# Shaping a Nanobody Interface on L-Dopachrome Isomerase

The target was L-dopachrome isomerase from a nematode of the group Spiruromorpha.

Target sequence: MPLITLASNVLASGFPTDFSVQFTKLMAELLGKPISRITLLVTPSAQLSRGATQDPTCLIVIKSIGSFSADKNIKYSGSISEFIKKTLNIDPAYCIIHFLDLNPEDIGCNGTTMKELMKK

Starting nanobody sequence: EVQLVESGGGVVQPGRSLRLSCAASGFDIVFGVMHWVRQAPGKGLEWIGNIYYGGITDYNPSLKSLVTISRDDSTNTLYLQMNSLRAEDTAIYYCARGGVDHEDPNFLYWGKGTLVTVSS

The site lay on two helical stretches of the target, Gln22 to Leu31 and Lys72 to Lys86, where hydrophobic side chains sat among charged ones. Residues are numbered sequentially along each chain, not by an antibody scheme. All structures and binding outcomes described here were computed, not measured. Each mutant was made from, and compared with, the current lead, meaning the best design up to that point.

## CDR1 and CDR2 across the helices

The first mutant changed Tyr52 to Gln in CDR2, where the tyrosine had rested against target Lys75 and Ser79. Our model estimated that this greatly diminished binding. No reliable pose emerged, but a flexible, polar amide was probably a poor substitute for the ring's nonpolar surface.

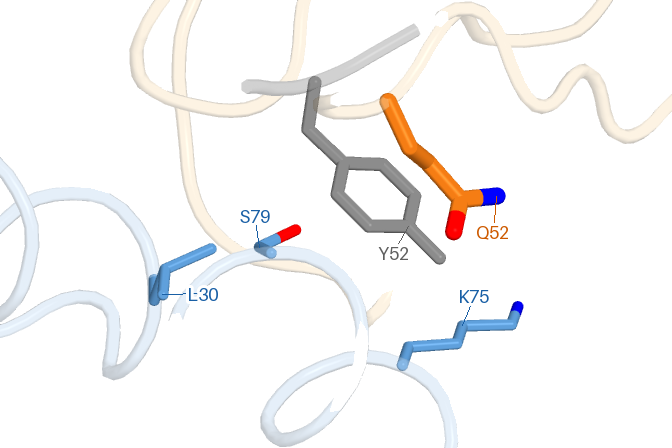
Binder Tyr52 to Gln, with the old side chain in gray, the new one in orange, and target Leu30, Lys75 and Ser79 in blue. These views use one predicted model apiece and draw its polar contacts as dashes; the text counts only contacts that most of the models share.

In CDR1, Phe31 to Lys replaced a ring that touched target Gln22, Lys25, Leu26 and Phe83. Relative to the current lead, the change was predicted to strongly disfavor complex formation. The nanobody could not be placed with confidence, plausibly because a positive charge suited neither the hydrophobic residues nor Lys25.

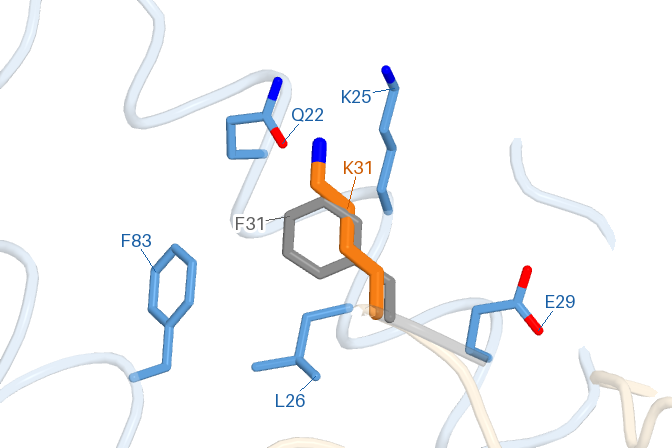
Binder Phe31 to Lys, laid onto the earlier pose, with target Gln22, Lys25, Leu26, Glu29 and Phe83.

Asp58 to Tyr altered a CDR2 residue that formed a salt bridge with target Lys75. This mutant was modelled as a far weaker binder. Its pose was uncertain, although a neutral ring could not have preserved the charge pair.

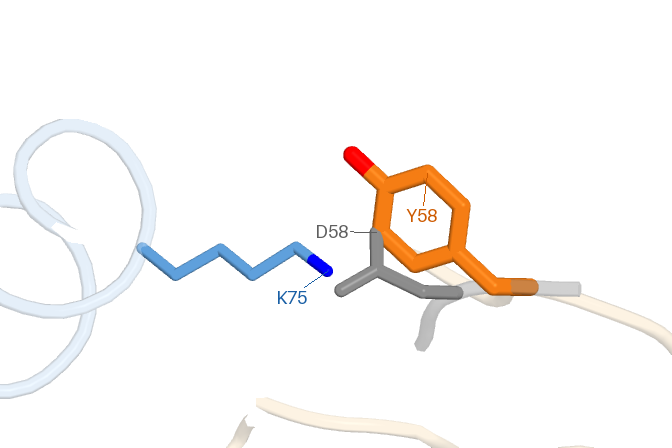
Binder Asp58 to Tyr beside target Lys75.

Tyr52 to Leu put a branched aliphatic group in place of the CDR2 ring that met target Lys75 and Ser79. In the prediction, this variant performed better than the current lead, and it became the new lead. Leu52 kept both contacts and also reached target Leu30, while binder Phe31 lost touch with target Lys25. Given the glutamine result, the position appeared to reward hydrophobic character without requiring a ring.

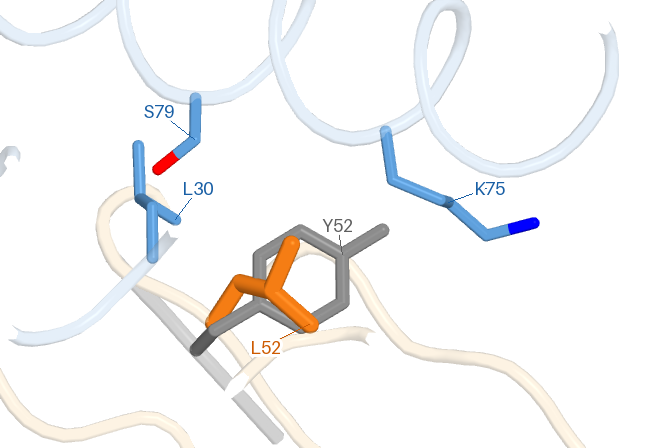
Binder Tyr52 to Leu with target Leu30, Lys75 and Ser79.

Next door, Tyr53 to Met replaced a ring lying against target Leu26, Glu82 and Phe83, on a residue whose backbone hydrogen-bonded to target Ser79. The model estimated a sharp fall in binding. It offered no dependable pose; a flexible methionine may have been unable to fill the space of a broad, rigid ring.

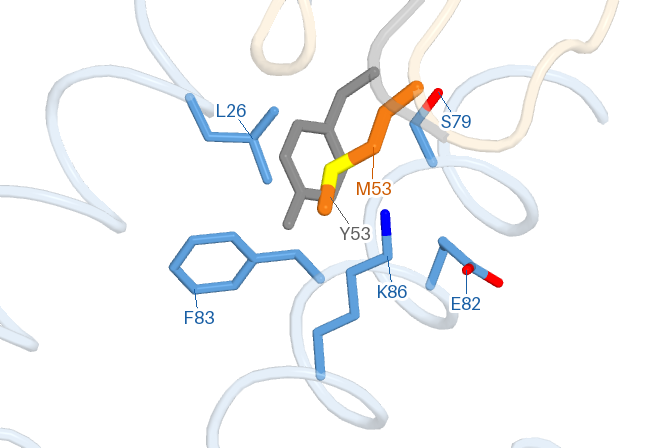
Binder Tyr53 to Met with target Leu26, Ser79, Glu82, Phe83 and Lys86.

## CDR3 and its neighboring loops

A double mutant combined Tyr53 to Glu, at that same contact, with Gly99 to Phe in CDR3, where glycine had only grazed target Glu29 through Gly32. The pair was predicted to heavily disfavor complex formation. No convincing arrangement was found. A carboxylate near target Glu82 or crowding by the new ring could each have been responsible.

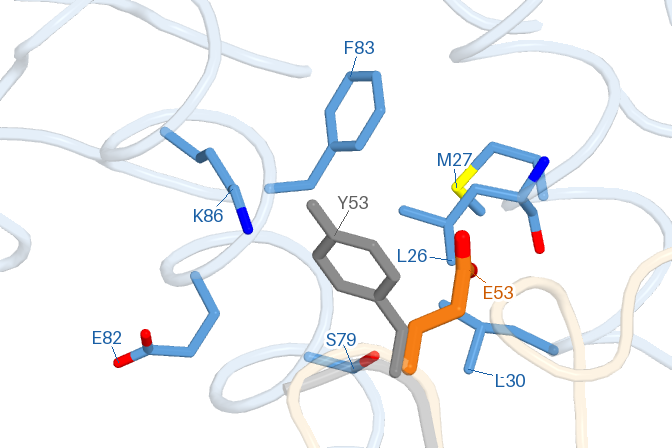
Binder Tyr53 to Glu, laid onto the earlier pose, with target residues including Leu26, Ser79, Glu82 and Phe83.

Thr57 to Tyr, at a CDR2 position without lasting target contact, was paired with Gly99 to Lys at the lightly touching CDR3 glycine. The mutant was computed to be a weaker binder than the current lead. Neither new side chain engaged the target steadily. Binder Phe31 regained target Lys25, but binder Val100 lost its backbone hydrogen bond to target Leu30. Replacing the adjacent glycine may have reshaped CDR3, although the two changes were not tested separately.

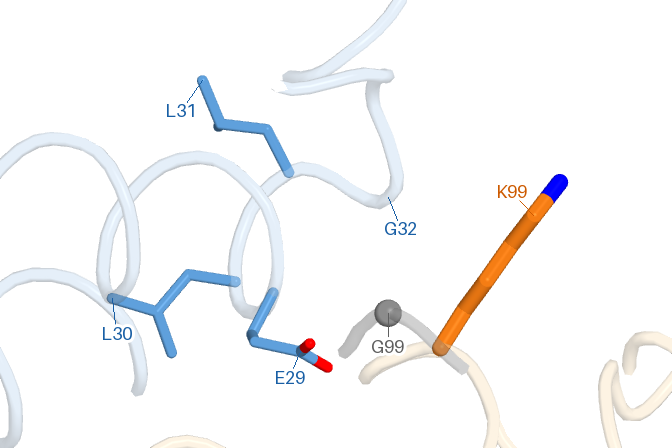
Binder Gly99 to Lys with target Glu29, Leu30, Leu31 and Gly32.

Met34 to Leu in CDR1 and Pro105 to Leu in CDR3 altered two residues that made no persistent contact with the target. The variant was predicted to outperform the current lead, and both changes were carried forward. Neither leucine formed a steady contact, so the interface did not explain the gain. An effect on internal packing or loop shape was possible.

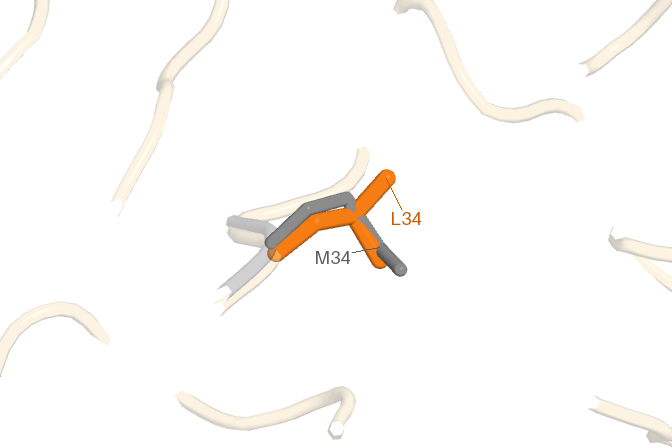
Binder Met34 to Leu, with no target residue near enough to be drawn.

## Charge pairs and aromatic contacts

Asp58 to Leu exchanged the CDR2 partner of target Lys75 for a nonpolar residue of similar shape. Our model estimated that binding was greatly diminished. Leu58 still lay against Lys75, but the salt bridge was gone. Together with the tyrosine mutant, this suggested that the position needed its negative charge and that contact alone was insufficient.

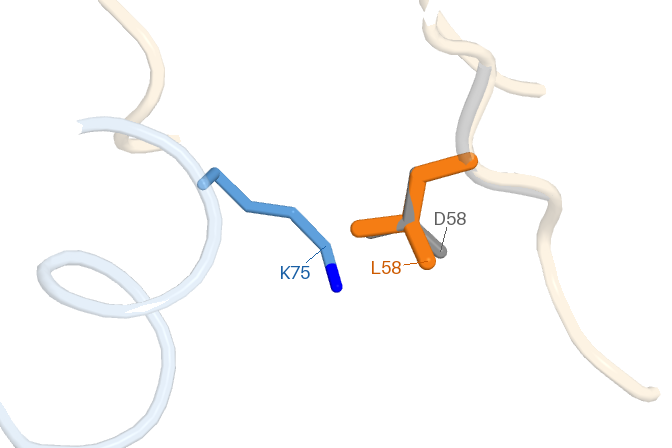
Binder Asp58 to Leu beside target Lys75.

Phe31 to Trp enlarged the CDR1 ring touching target Gln22, Leu26 and Phe83, while Ile56 to Leu altered a CDR2 residue resting on target Gly78 and Ser79. Together they seemed to leave predicted complex formation about the same, and neither was kept. Trp31 added target Lys25, Leu56 retained the isoleucine's contacts, and binder Leu52 lost target Ser79. Both changes preserved side-chain character and were probably tolerated, though opposing effects could have cancelled.

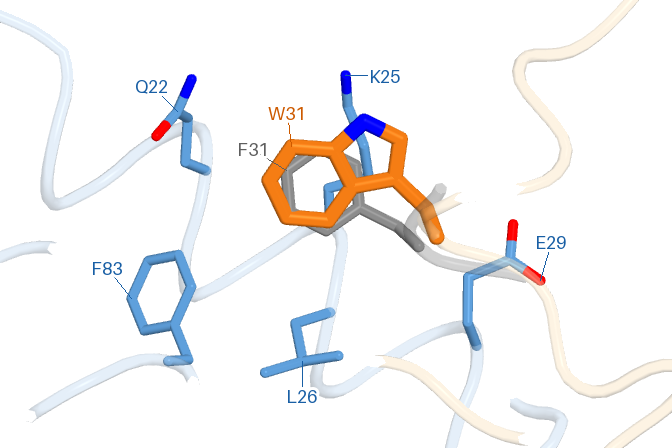
Binder Phe31 to Trp with target Gln22, Lys25, Leu26, Glu29 and Phe83.

Tyr53 to His, at the CDR2 contact with target Leu26, Glu82 and Phe83, came with Asp101 to Glu, which lengthened a CDR3 residue salt-bridged to target Lys72. The mutant was predicted to be a much weaker binder. It yielded no trustworthy pose. Because glutamate retained the charge and other mutants lacking Tyr53 had also fared badly, the smaller, more polar histidine was the likelier cause, though it was not tested alone.

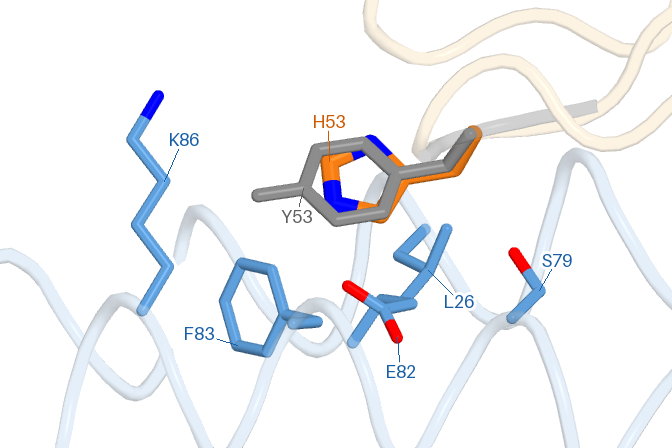
Binder Tyr53 to His, laid onto the earlier pose, with target Leu26, Ser79, Glu82, Phe83 and Lys86.

Asp101 to Gly removed the binder side chain paired with target Lys72 altogether. In the model, this variant performed on par with the current lead, which was retained. Gly101 only brushed Lys72. Unlike the bridge from binder Asp58, this one appeared dispensable, perhaps because its attraction barely repaid the cost of drawing both charges away from water.

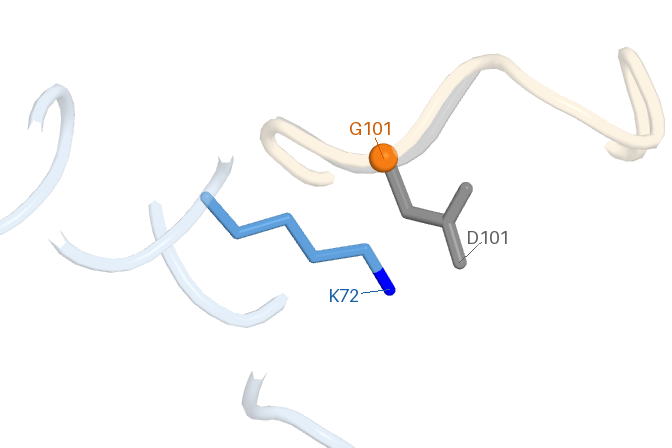
Binder Asp101 to Gly beside target Lys72.

## In and around the contact loops

Ile29 to Phe in CDR1 and Leu108 to Pro in CDR3 involved binder residues with no sustained target contact. The model estimated that the pair boosted binding, and this mutant became the lead. The new residues also stayed off the target, but contacts appeared elsewhere in CDR1: Asp28 formed a salt bridge with target Lys25, Phe31 touched that lysine again, and Val33 reached target Glu29. One or both changes may have settled the loop closer to the helix.

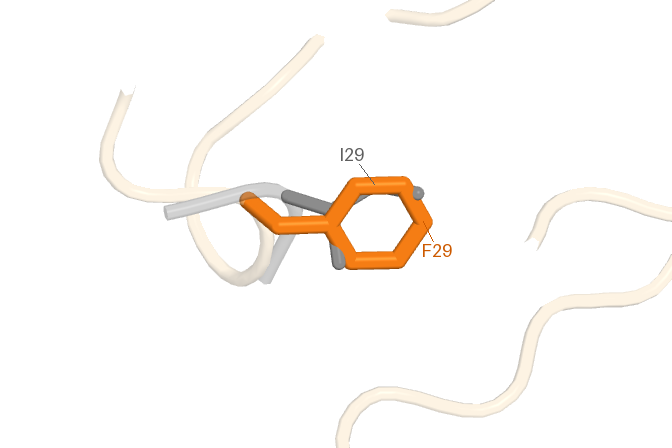
Binder Ile29 to Phe, with no target residue near enough to be drawn.

Gly54 to Lys added a side chain where CDR2 had just skimmed target Glu82. Relative to the current lead, it was predicted to disfavor complex formation. Lys54 lay against Glu82 without forming a salt bridge, and target Ser79 lost both its contact with binder Leu52 and its hydrogen bond to the backbone of binder Tyr53. Accommodating the lysine probably displaced the loop.

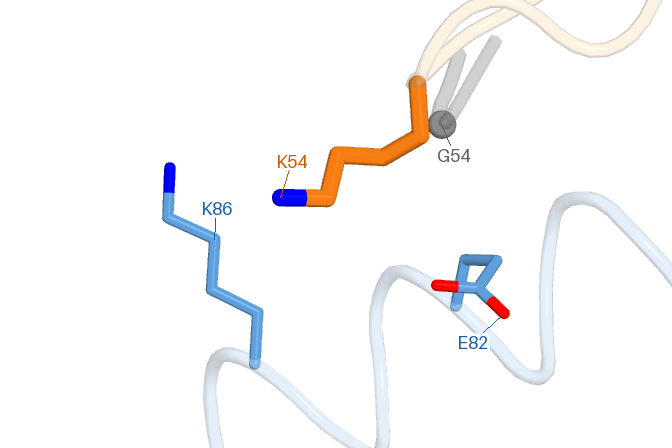
Binder Gly54 to Lys with target Glu82 and Lys86.

Gly32 to His replaced a CDR1 glycine in slight contact with target Glu29. The mutant was modelled as a far weaker binder. His32 pressed against Glu29 and hydrogen-bonded to it, and binder Ile56 gained target Lys75. However, binder Val33 lost target Glu29, and binder Val100 lost target Lys72 and Lys75. The added bulk seemed to shift the nanobody, costing more than the hydrogen bond returned.

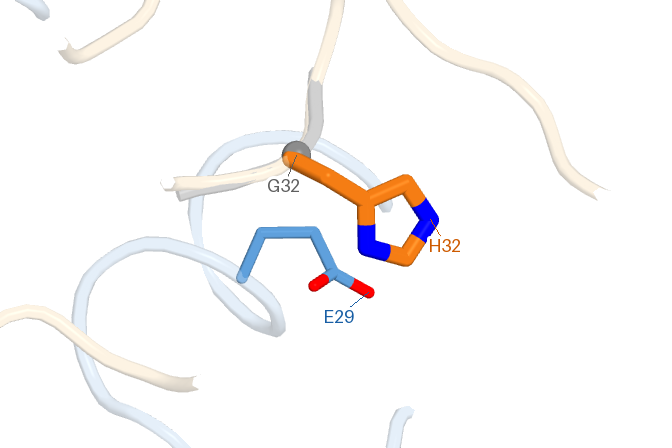
Binder Gly32 to His beside target Glu29.

Phe31 to Val shrank the CDR1 residue touching target Gln22, Lys25, Leu26 and Phe83, and Arg97 to Glu reversed the charge of a CDR3 residue salt-bridged to target Glu29. The variant was predicted to perform worse than the current lead. Val31 reached only Lys25 and Leu26, while Glu97 placed a negative charge close to Glu29. Lost packing and repulsion were both plausible causes and could not be separated.

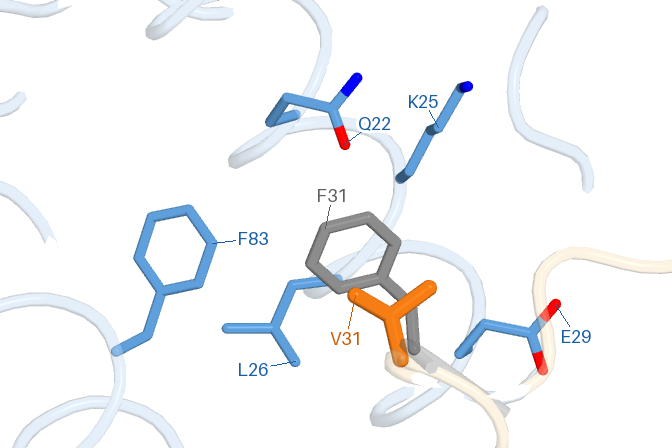
Binder Phe31 to Val with target Gln22, Lys25, Leu26, Glu29 and Phe83.

## The interface as a whole

The best design in the series carried Ile29 to Phe, Met34 to Leu, Tyr52 to Leu, Pro105 to Leu and Leu108 to Pro. It ranked far above the starting nanobody in predicted binding, and its interface was modelled with confidence.

Final nanobody sequence: EVQLVESGGGVVQPGRSLRLSCAASGFDFVFGVLHWVRQAPGKGLEWIGNILYGGITDYNPSLKSLVTISRDDSTNTLYLQMNSLRAEDTAIYYCARGGVDHEDLNFPYWGKGTLVTVSS

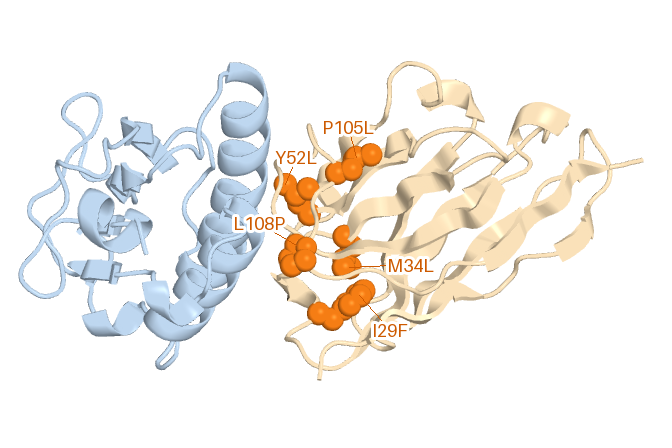
The final complex, with the target in pale blue, the binder in pale orange, and side chains that differ from the start as orange spheres.

The predictions favored a hydrophobic center, with aromatic binder residues at 31 and 53 against target Leu26 and Phe83, and leucine at 52 reaching target Leu30. Tryptophan appeared acceptable at 31, whereas every mutant lacking Tyr53 fell far behind. Binder Val33, Ile56 and Val100 completed the packing, and both Tyr53 and Val100 contributed backbone hydrogen bonds.

Among the charges, the predictions most clearly favored binder Asp58 opposite target Lys75. Binder Arg97 and Asp28 complemented target Glu29 and Lys25, respectively, though neither was tested alone, and binder Asp101 appeared optional. Paired changes at loop positions that did not touch the target could also help. The models argued against lysine at binder position 31, glutamine at 52, neutral residues at 58, and large side chains in place of the glycines at 32, 54 and, less certainly, 99.